# Design review: a nanobody against a phage tail assembly chaperone protein

The target is the phage tail assembly chaperone protein (E, or 41 or 14) from an uncultured Caudovirales phage. Each chain is numbered sequentially as shown.

Target sequence: MSRYVRTPSKIFTFDGDTITVTLKPLTALDLAQMSDLSTRAEEVRLMGDVLERNVLSVSGLKDADGNSIDVPTLCREAYFVHLAADIFKSLVELSQPANP

Starting nanobody (VHH) sequence: DVQLVESGGGLVQPGGSLRLSCAASGRTSGVGVMGWFRQAPGKEREFVVAINLVGNTKDAVSLEGRFTISRDNAKNTVYLQINSLRPEDTAVYYCASTSNLFNLKMLSPSDYGYWGQGTLVTVSS

Predicted starting complex, target first:
């Protein structure tokens, strides 16, 4: 379907807002590291680390006071864990060939 | 909620092959590791194979590599290719999923939160 895109953008909905993220594809090393995990804590830490390296920007994400949420906060705060997981799944999808 | 729907079961001769499918729908953000279990008559449900979000897999050593899982994340679907079928492979095959994204040490049915209804594979001459 699609060819390799260096910095694709993806759109999400969170708390009724439209969230736009710019991503870069995972490295082969990123993918290899995920096979060695044995605990939930390790899983969450690695996901956060990988997202922080591979989410180049986020826009449209606001806190209750209307302040912008930055990439480190999105990747680390428990409040955003489901959004981070959705972003991570998109990152995996764009890092794989369309047809195996 | 996540719904899992298996397909592809049936009657097969010994030495034959089958390909099972499991499609996930609903709140797919809760779909991380997906796996296959099976339950033969009179036995407990046993682990067959699992695949994590990035495509790493774990299979039961006793099955000698005859069971291969693959995943299409865009379709939220996993496939189970069963080769060199034997009469002892006769069982109901269940698809299962959990929200853990990577952990492949989840070999127990209790590790998985969502289950399909199962598809019967019968191997007989």
């Amino acid at each position: 379907m699609s060819r390799y895109v260096r910095t694709p953008s993806k759109i999400f909905t969170f708390d009724g807002d439209t969230i736009t993220v710019t991503l870069k594809p995972l490295t082969a090393l990123d993918l290899a590291q995920m096979s060695d995990l044995s605990t939930r804590a390790e899983e969450v830490r690695l996901m956060g680390d990988v997202l922080e390296r591979n989410v180049l920007s986020v826009s449209g994400l606001k806190d209750a006071d209307g302040n912008s949420i930055d990439v480190p906060t999105l990747c680390r705060e428990a409040y955003f864990v489901h959004l981070a997981a959705d972003i991570f799944k998109s990152l995996v999808e764009l890092s794989q060939p369309a047809n195996p | 909620d996540v719904q899992l729907v298996e397909s592809g079961g049936g009657l097969v001769q010994p030495g034959g092959s089958l390909r099972l499918s499991c499609a996930a729908s609903g709140r797919t953000s809760g779909v991380g590791v997906m796996g296959w279990f099976r339950q033969a008559p009179g036995k407990e449900r046993e682990f067959v194979v699992a695949i994590n979000l990035v495509g790493n897999t774990k299979d039961a050593v006793s099955l000698e590599g005859r069971f291969t899982i693959s995943r299409d994340n865009a379709k939220n679907t996993v496939y189970l290719q069963i080769n060199s079928l034997r009469p002892e492979d006769t069982a109901v095959y269940y698809c299962a999923s959990t929200s853990n994204l990577f952990n492949l040490k989840m070999l127990s049915p209790s590790d998985y939160g969502y289950w399909g209804q199962g598809t019967l594979v019968t191997v007989s001459s």

All structures and binding outcomes here are computed by a model, not measured in a laboratory.

## L53Y, N56V and L101N

This step makes three substitutions in the starting binder. In CDR2, L53 packs against the target's F88 and K89, and N56 rests on S35. In CDR3, L101 makes a backbone hydrogen bond to E43.

All told, the L53Y, N56V and L101N variant is predicted to bind the target more weakly than the starting binder, which stays the current lead. The modelled placement is too uncertain to show what the new side chains touch. With three changes made together, the loss cannot be assigned to any one of them.

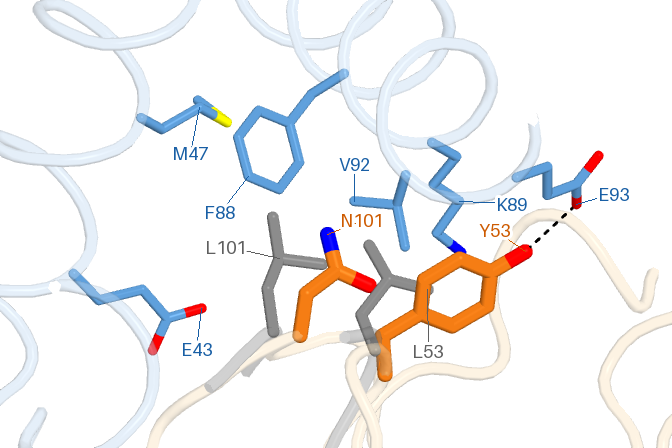
Close-up of L53Y and L101N, with old side chains in gray, new ones in orange and the target's E43, M47, F88, K89, V92 and E93 in blue. Throughout, dashed lines are the polar contacts of just the one model drawn; a bond that most other predictions lack is treated as absent in the text.

## S99E and L101Y

Both substitutions are in CDR3. S99 makes only slight contact with the target's R40, while L101 holds E43 through its backbone.

CDR3 S99E with L101Y in the binder: predicted to strengthen binding to the target. The pair is carried forward as the current lead. E99 now makes a backbone hydrogen bond to R40. Y101 keeps the backbone bond to E43 and adds packing against R40, M47 and A85. The larger aromatic side chain at 101 probably helps by covering more of the target, though the two changes are not tested apart.

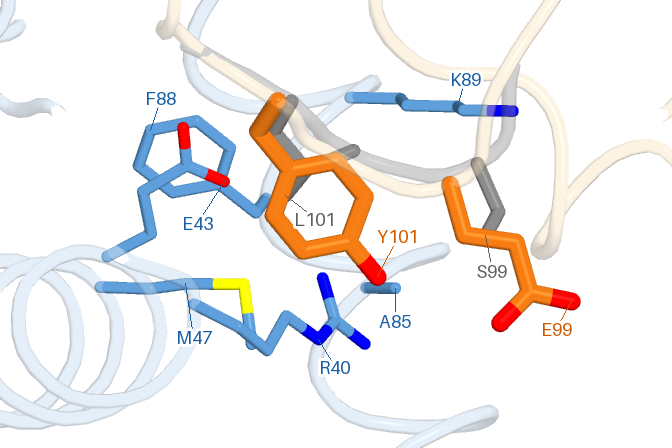
Close-up of S99E and L101Y with the target's R40, E43, M47, A85, F88 and K89.

## N100R

This single substitution sits in CDR3, between the two positions just changed. In the current lead, N100 packs against the target's E43.

With N100R, the binder is predicted to bind the target more tightly, and the substitution is kept. The R100 side chain forms a salt bridge with E43, hydrogen-bonds to the backbone of L37 and S38, and packs on T39, R40 and E43. A positive charge facing the acidic E43 is the likely reason, and here the gain belongs to one change alone.

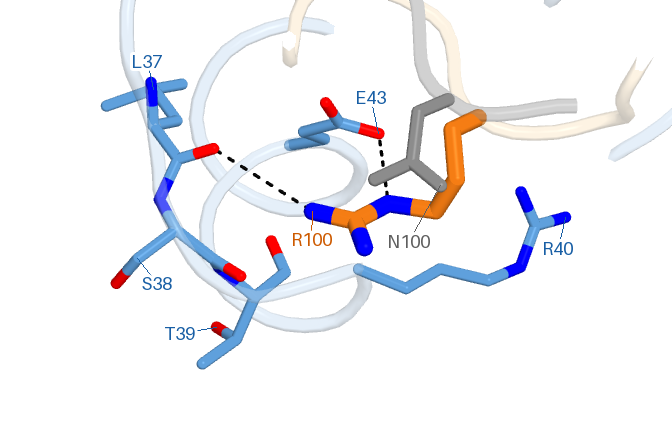
Close-up of N100R with the target's L37, S38, T39, R40 and E43.

## V31T and Y101D

V31, in CDR1, makes a backbone hydrogen bond to the target's K89. Y101, in CDR3, packs on E43, M47 and A85 and also bonds to E43 through its backbone.

The binder with V31T and Y101D is modelled as a far weaker hit than the current lead, which is unchanged. No reliable contacts can be read for either new residue. Y101D gives up a large aromatic side chain and brings a negative charge near the acidic E43, which may account for part of the loss. The share due to V31T is unknown.

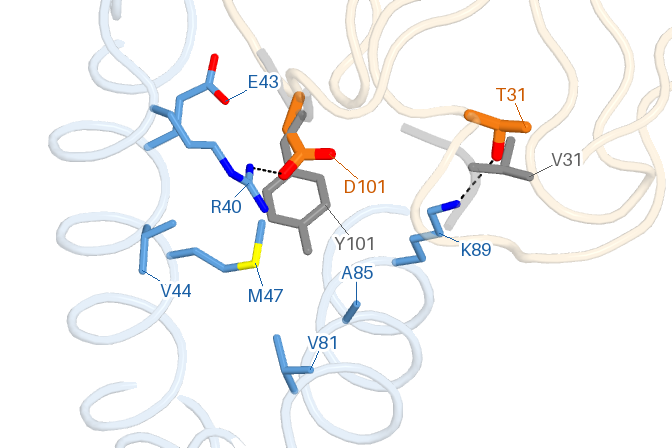
Close-up of V31T and Y101D with the target's R40, E43, V44, M47, V81, A85 and K89.

## V31D, R100G and Y101R

V31 again starts with its backbone bond to the target's K89. R100 has its salt bridge with E43 and its side-chain hydrogen bonds to the backbone of L37 and S38. Y101 packs on E43, M47 and A85.

The likely effect of V31D, R100G and Y101R together is that binding gets much weaker, so the current lead stays. The model gives no dependable view of the replacements. Glycine has no side chain with which to pair with E43, a plausible contributor, but the three changes cannot be separated.

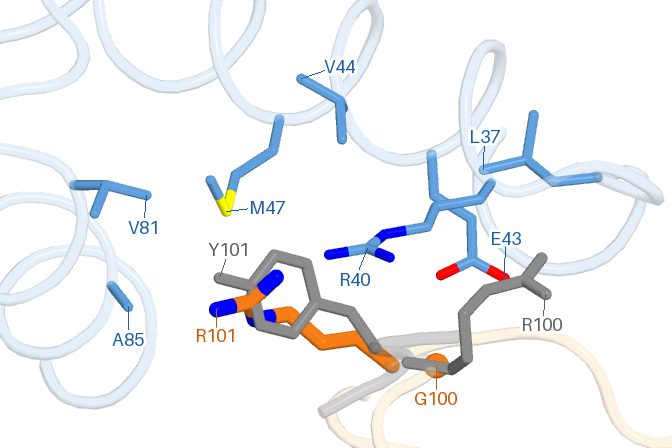
Close-up of R100G and Y101R with the target's L37, R40, E43, V44, M47, V81 and A85.

## R27H and F102L

R27, in CDR1, lies near the target's H82 with little contact. F102, in CDR3, packs on M34, E43 and F88, and its backbone hydrogen-bonds to E43.

All told, the R27H and F102L variant is predicted to bind the target far more weakly, and it is not carried forward. Its contacts are unresolved. Leucine is still apolar but lacks the aromatic ring of phenylalanine, so the loss of that ring may matter. R27H could also contribute.

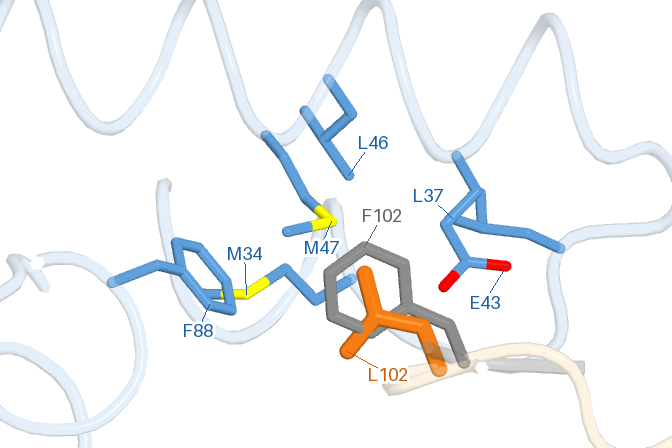
Close-up of F102L with the target's M34, L37, E43, L46, M47 and F88.

## T28E and F102H

T28, in CDR1, makes a backbone hydrogen bond to the target's K89. F102 has the same packing and backbone bond as in the previous step.

CDR1 T28E with CDR3 F102H in the binder: predicted to weaken binding to the target severely. The current lead stands. Where the new side chains settle is unclear. Histidine is more polar than phenylalanine, which probably suits the apolar M34 and F88 less well. An acid at 28 might be expected to favor the positive K89, so charge there offers no ready explanation.

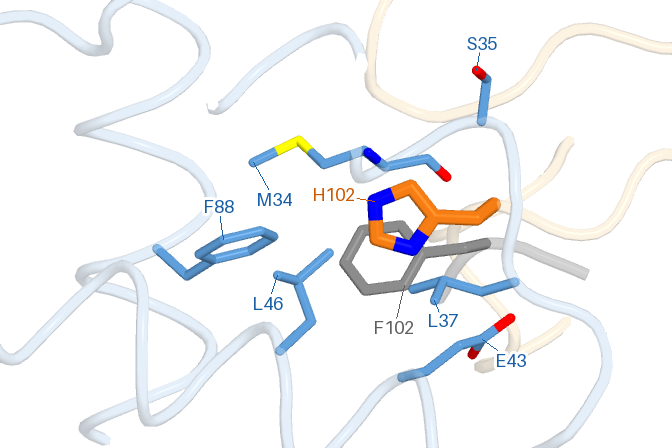
Close-up of F102H with the target's M34, S35, L37, E43, L46 and F88.

## T28L, Y101L and F102W

The three original residues are T28, bonded through its backbone to the target's K89; Y101, packed on E43, M47 and A85; and F102, packed on M34, E43 and F88. Both CDR3 residues also bond to E43 through their backbones.

With T28L, Y101L and F102W, the binder is predicted to bind the target far less tightly, leaving the current lead in place. The computed structure is not firm enough to list new contacts. Y101L removes an aromatic side chain and F102W introduces a bulkier one. Either may be poorly suited, but this step cannot say which.

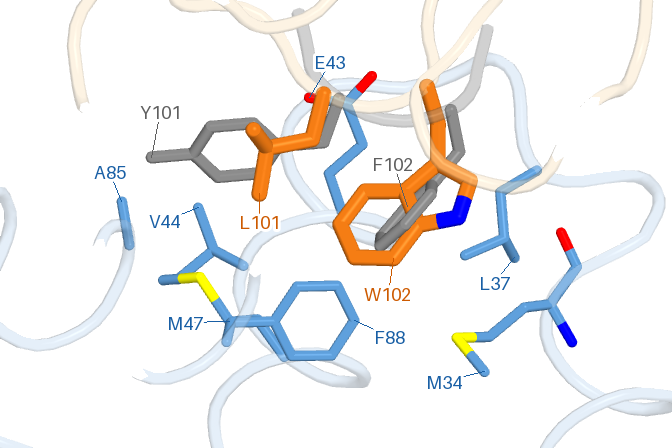
Close-up of Y101L and F102W with the target's M34, L37, E43, V44, M47, A85 and F88.

## T28Y, G30S and N56R

T28 bonds to the target's K89 through its backbone, and G30, also in CDR1, has no steady contact. N56, in CDR2, uses its side chain to hydrogen-bond to the backbone of M34.

The binder with T28Y, G30S and N56R is modelled as a stronger hit than the current lead and replaces it. Y28 packs on F14 and H82, S30 hydrogen-bonds to K89, and R56 keeps the bond to M34's backbone. F102 gains packing on M47, while S29 loses H82 and V31 loses its backbone bond to K89. D72 also no longer sits near the like-charged E93. The added aromatic surface of Y28 is a likely contributor, but the credit is shared.

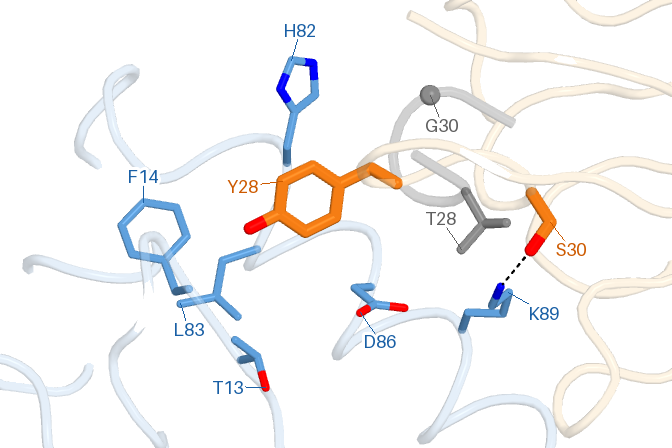
Close-up of T28Y and G30S with the target's T13, F14, H82, L83, D86 and K89.

## R56Y and Y101K

R56 hydrogen-bonds to the backbone of the target's M34. In the current lead, Y101 hydrogen-bonds to R40, packs on E43 and A85, and keeps its backbone bond to E43.

The likely effect of R56Y with Y101K is that binding gets weaker, so neither is kept. Y56 packs on M34 and S35. K101 keeps the backbone bond to E43 and packs on E43 and M47, but loses R40 and A85. The whole binder shifts: Y28 trades H82 for K89, V54 loses F88 and N73 loses K89, while N52 gains a bond to M34's backbone and F102 gains L37. Lysine and R40 are both positively charged, which may be part of the problem.

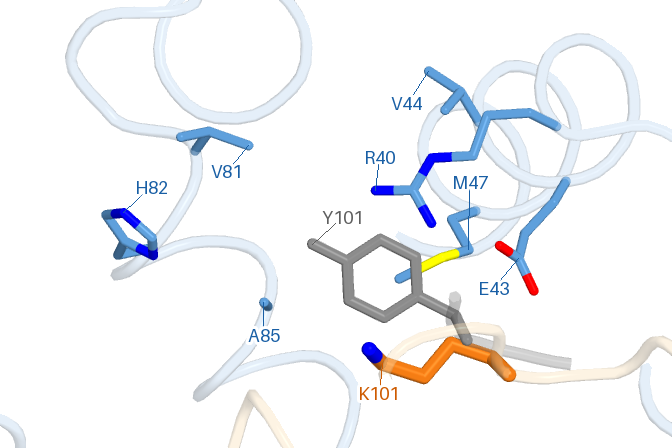
Close-up of Y101K with the target's R40, E43, V44, M47, V81, H82 and A85.

## Y101G and N103E

Y101 has the contacts with the target's R40, E43 and A85 described above. N103, further along CDR3, hydrogen-bonds to the backbone of L37 with its side chain and to E43 with its backbone.

All told, the Y101G and N103E variant is predicted to bind the target far more weakly, and the current lead remains. Its interface cannot be read with confidence. Glycine removes the whole tyrosine side chain, a probable source of loss, though N103E may add to it.

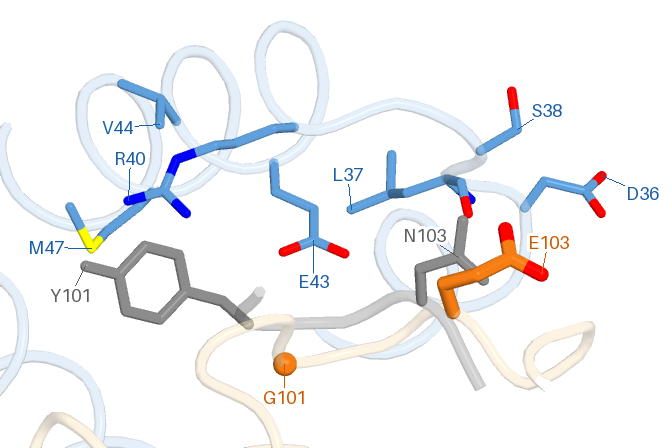
Close-up of Y101G and N103E with the target's D36, L37, S38, R40, E43, V44 and M47.

## L53N, Y101V and L104S

L53 packs on the target's F88 and K89. Y101 bonds to R40 and packs on E43 and A85. L104, in CDR3, makes a backbone hydrogen bond to D36.

L53N in CDR2 with Y101V and L104S in CDR3: predicted to weaken binding to the target greatly. None is carried forward, and their contacts stay undefined. Valine is smaller than tyrosine and has no hydroxyl to bond with R40, so it is a reasonable suspect. The other two changes may contribute.

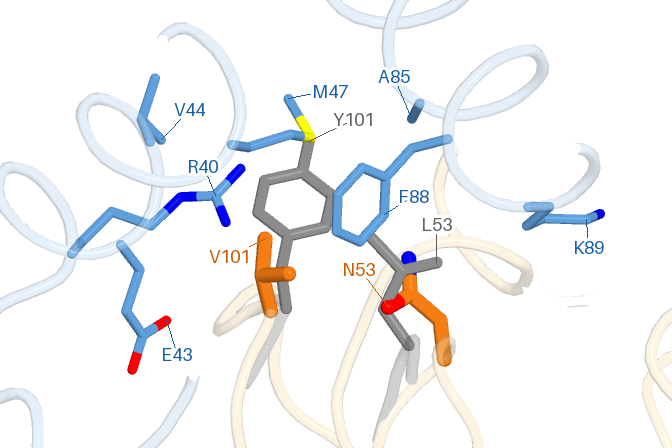
Close-up of L53N and Y101V with the target's R40, E43, V44, M47, A85, F88 and K89.

## Y28T and R100G

Y28 packs on the target's F14 and H82. R100 has its salt bridge with E43, its bonds to the backbone of L37 and S38, and its packing on T39, R40 and E43.

With Y28T and R100G, the binder is predicted to bind the target far less tightly; the current lead holds. T28 recovers a backbone bond to K89, but G100 has only slight contact with R40 and E43. The binder shifts, with R27 and S29 gaining contact with H82 while V54 loses F88, R56 loses M34's backbone and N73 loses K89. Losing the charged side chain at 100 probably weighs heavily, although Y28T is also involved.

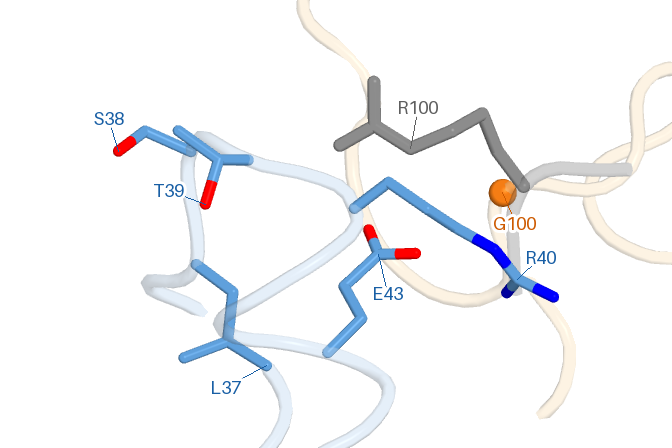
Close-up of R100G with the target's L37, S38, T39, R40 and E43.

## V54M and R100E

V54, in CDR2, packs on the target's M34, F88 and V92. R100 starts with the same contacts as in the previous step.

The binder with V54M and R100E is modelled as a far weaker hit than the current lead, which is retained. M54 packs on the same three residues as V54. E100 loses the arginine's contacts and sits near the like-charged E43, so repulsion is the likely main cause. Nearby, N103 loses its bond to L37's backbone, L104 loses D36, and F102 exchanges M47 for L37.

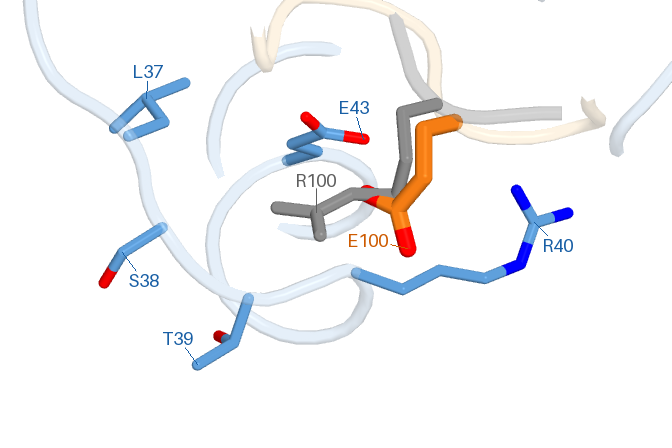
Close-up of R100E with the target's L37, S38, T39, R40 and E43.

## N103A

This is a single substitution. The N103 side chain hydrogen-bonds to the backbone of the target's L37, while its own backbone bonds to E43.

The likely effect of N103A is that binding gets neither stronger nor weaker, and the current lead keeps N103. A103 loses the bond to L37 but retains the backbone bond to E43. The side-chain bond therefore seems to add little.

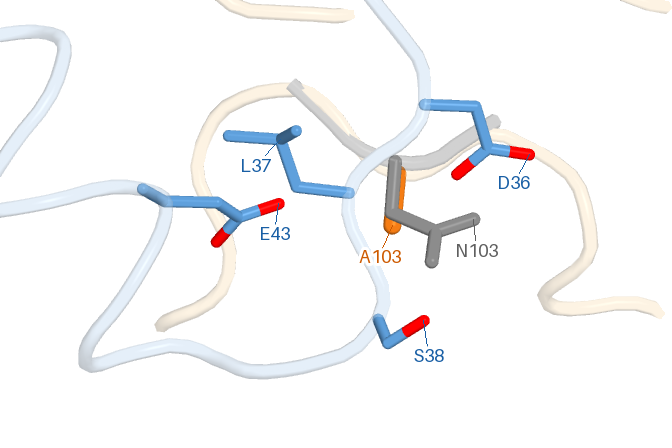
Close-up of N103A with the target's D36, L37, S38 and E43.

## V54L and M106L

V54 packs on the target's M34, F88 and V92. M106, in CDR3, has no steady contact with the target.

All told, the V54L and M106L variant is predicted to bind the target more strongly, and both substitutions are kept. L54 still packs on M34 and F88 but loses V92, and L106 remains without steady contact. The gains appear elsewhere: L53 packs on A85, and E99 forms a salt bridge with R40 and a hydrogen bond to H82. The contacts at 54 and 106 do not themselves explain the improvement.

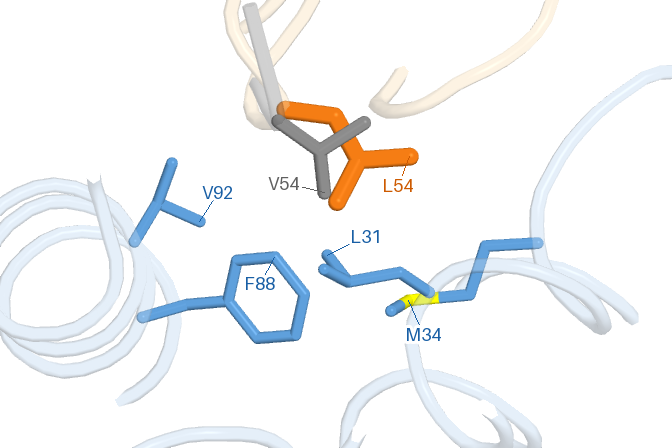
Close-up of V54L with the target's L31, M34, F88 and V92.

## The best design overall

The version carrying V54L and M106L is the best overall, and is predicted to bind far more strongly than the starting binder. It combines T28Y, G30S, V54L, N56R, S99E, N100R, L101Y and M106L. Its modelled interface merits only moderate confidence.

Best design sequence: DVQLVESGGGLVQPGGSLRLSCAASGRYSSVGVMGWFRQAPGKEREFVVAINLLGRTKDAVSLEGRFTISRDNAKNTVYLQINSLRPEDTAVYYCASTERYFNLKLLSPSDYGYWGQGTLVTVSS

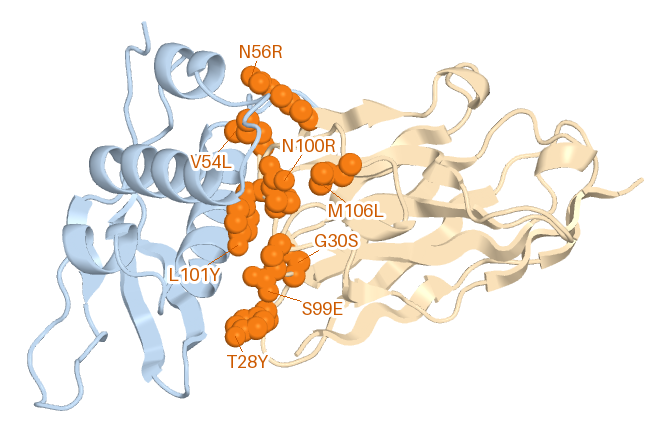
The whole final complex, with the target in pale blue, the binder in pale orange and the side chains that differ from the start as orange spheres.

## What this target wants from a binder

The predictions favor a CDR3 centered on the target's E43. Position 100 has the clearest lesson: arginine improves on asparagine when changed alone, while variants with glycine or glutamate there fare far worse, though always alongside other changes. A positive side chain that reaches E43 and the backbone of L37 and S38 is preferred; an acid is best avoided.

At 101, the predictions favor tyrosine, which packs on the helices and can bond to R40. Every variant that replaces it with D, R, L, K, G or V is weaker, but never as a lone change. At 102, phenylalanine against M34, M47 and F88 is the safest choice, since variants with leucine, histidine or tryptophan all lose heavily, again in company. At 103, the asparagine side chain looks dispensable. Glutamate at 99 suits the positive R40, although its own effect is not isolated.

Around CDR3, the favored set is tyrosine at 28 near H82, serine at 30 near K89, leucine at 53 and 54 against the apolar patch around F88, and arginine at 56 reaching the backbone of L31 and M34. These preferences are less certain, because each of those positions was changed only in combination.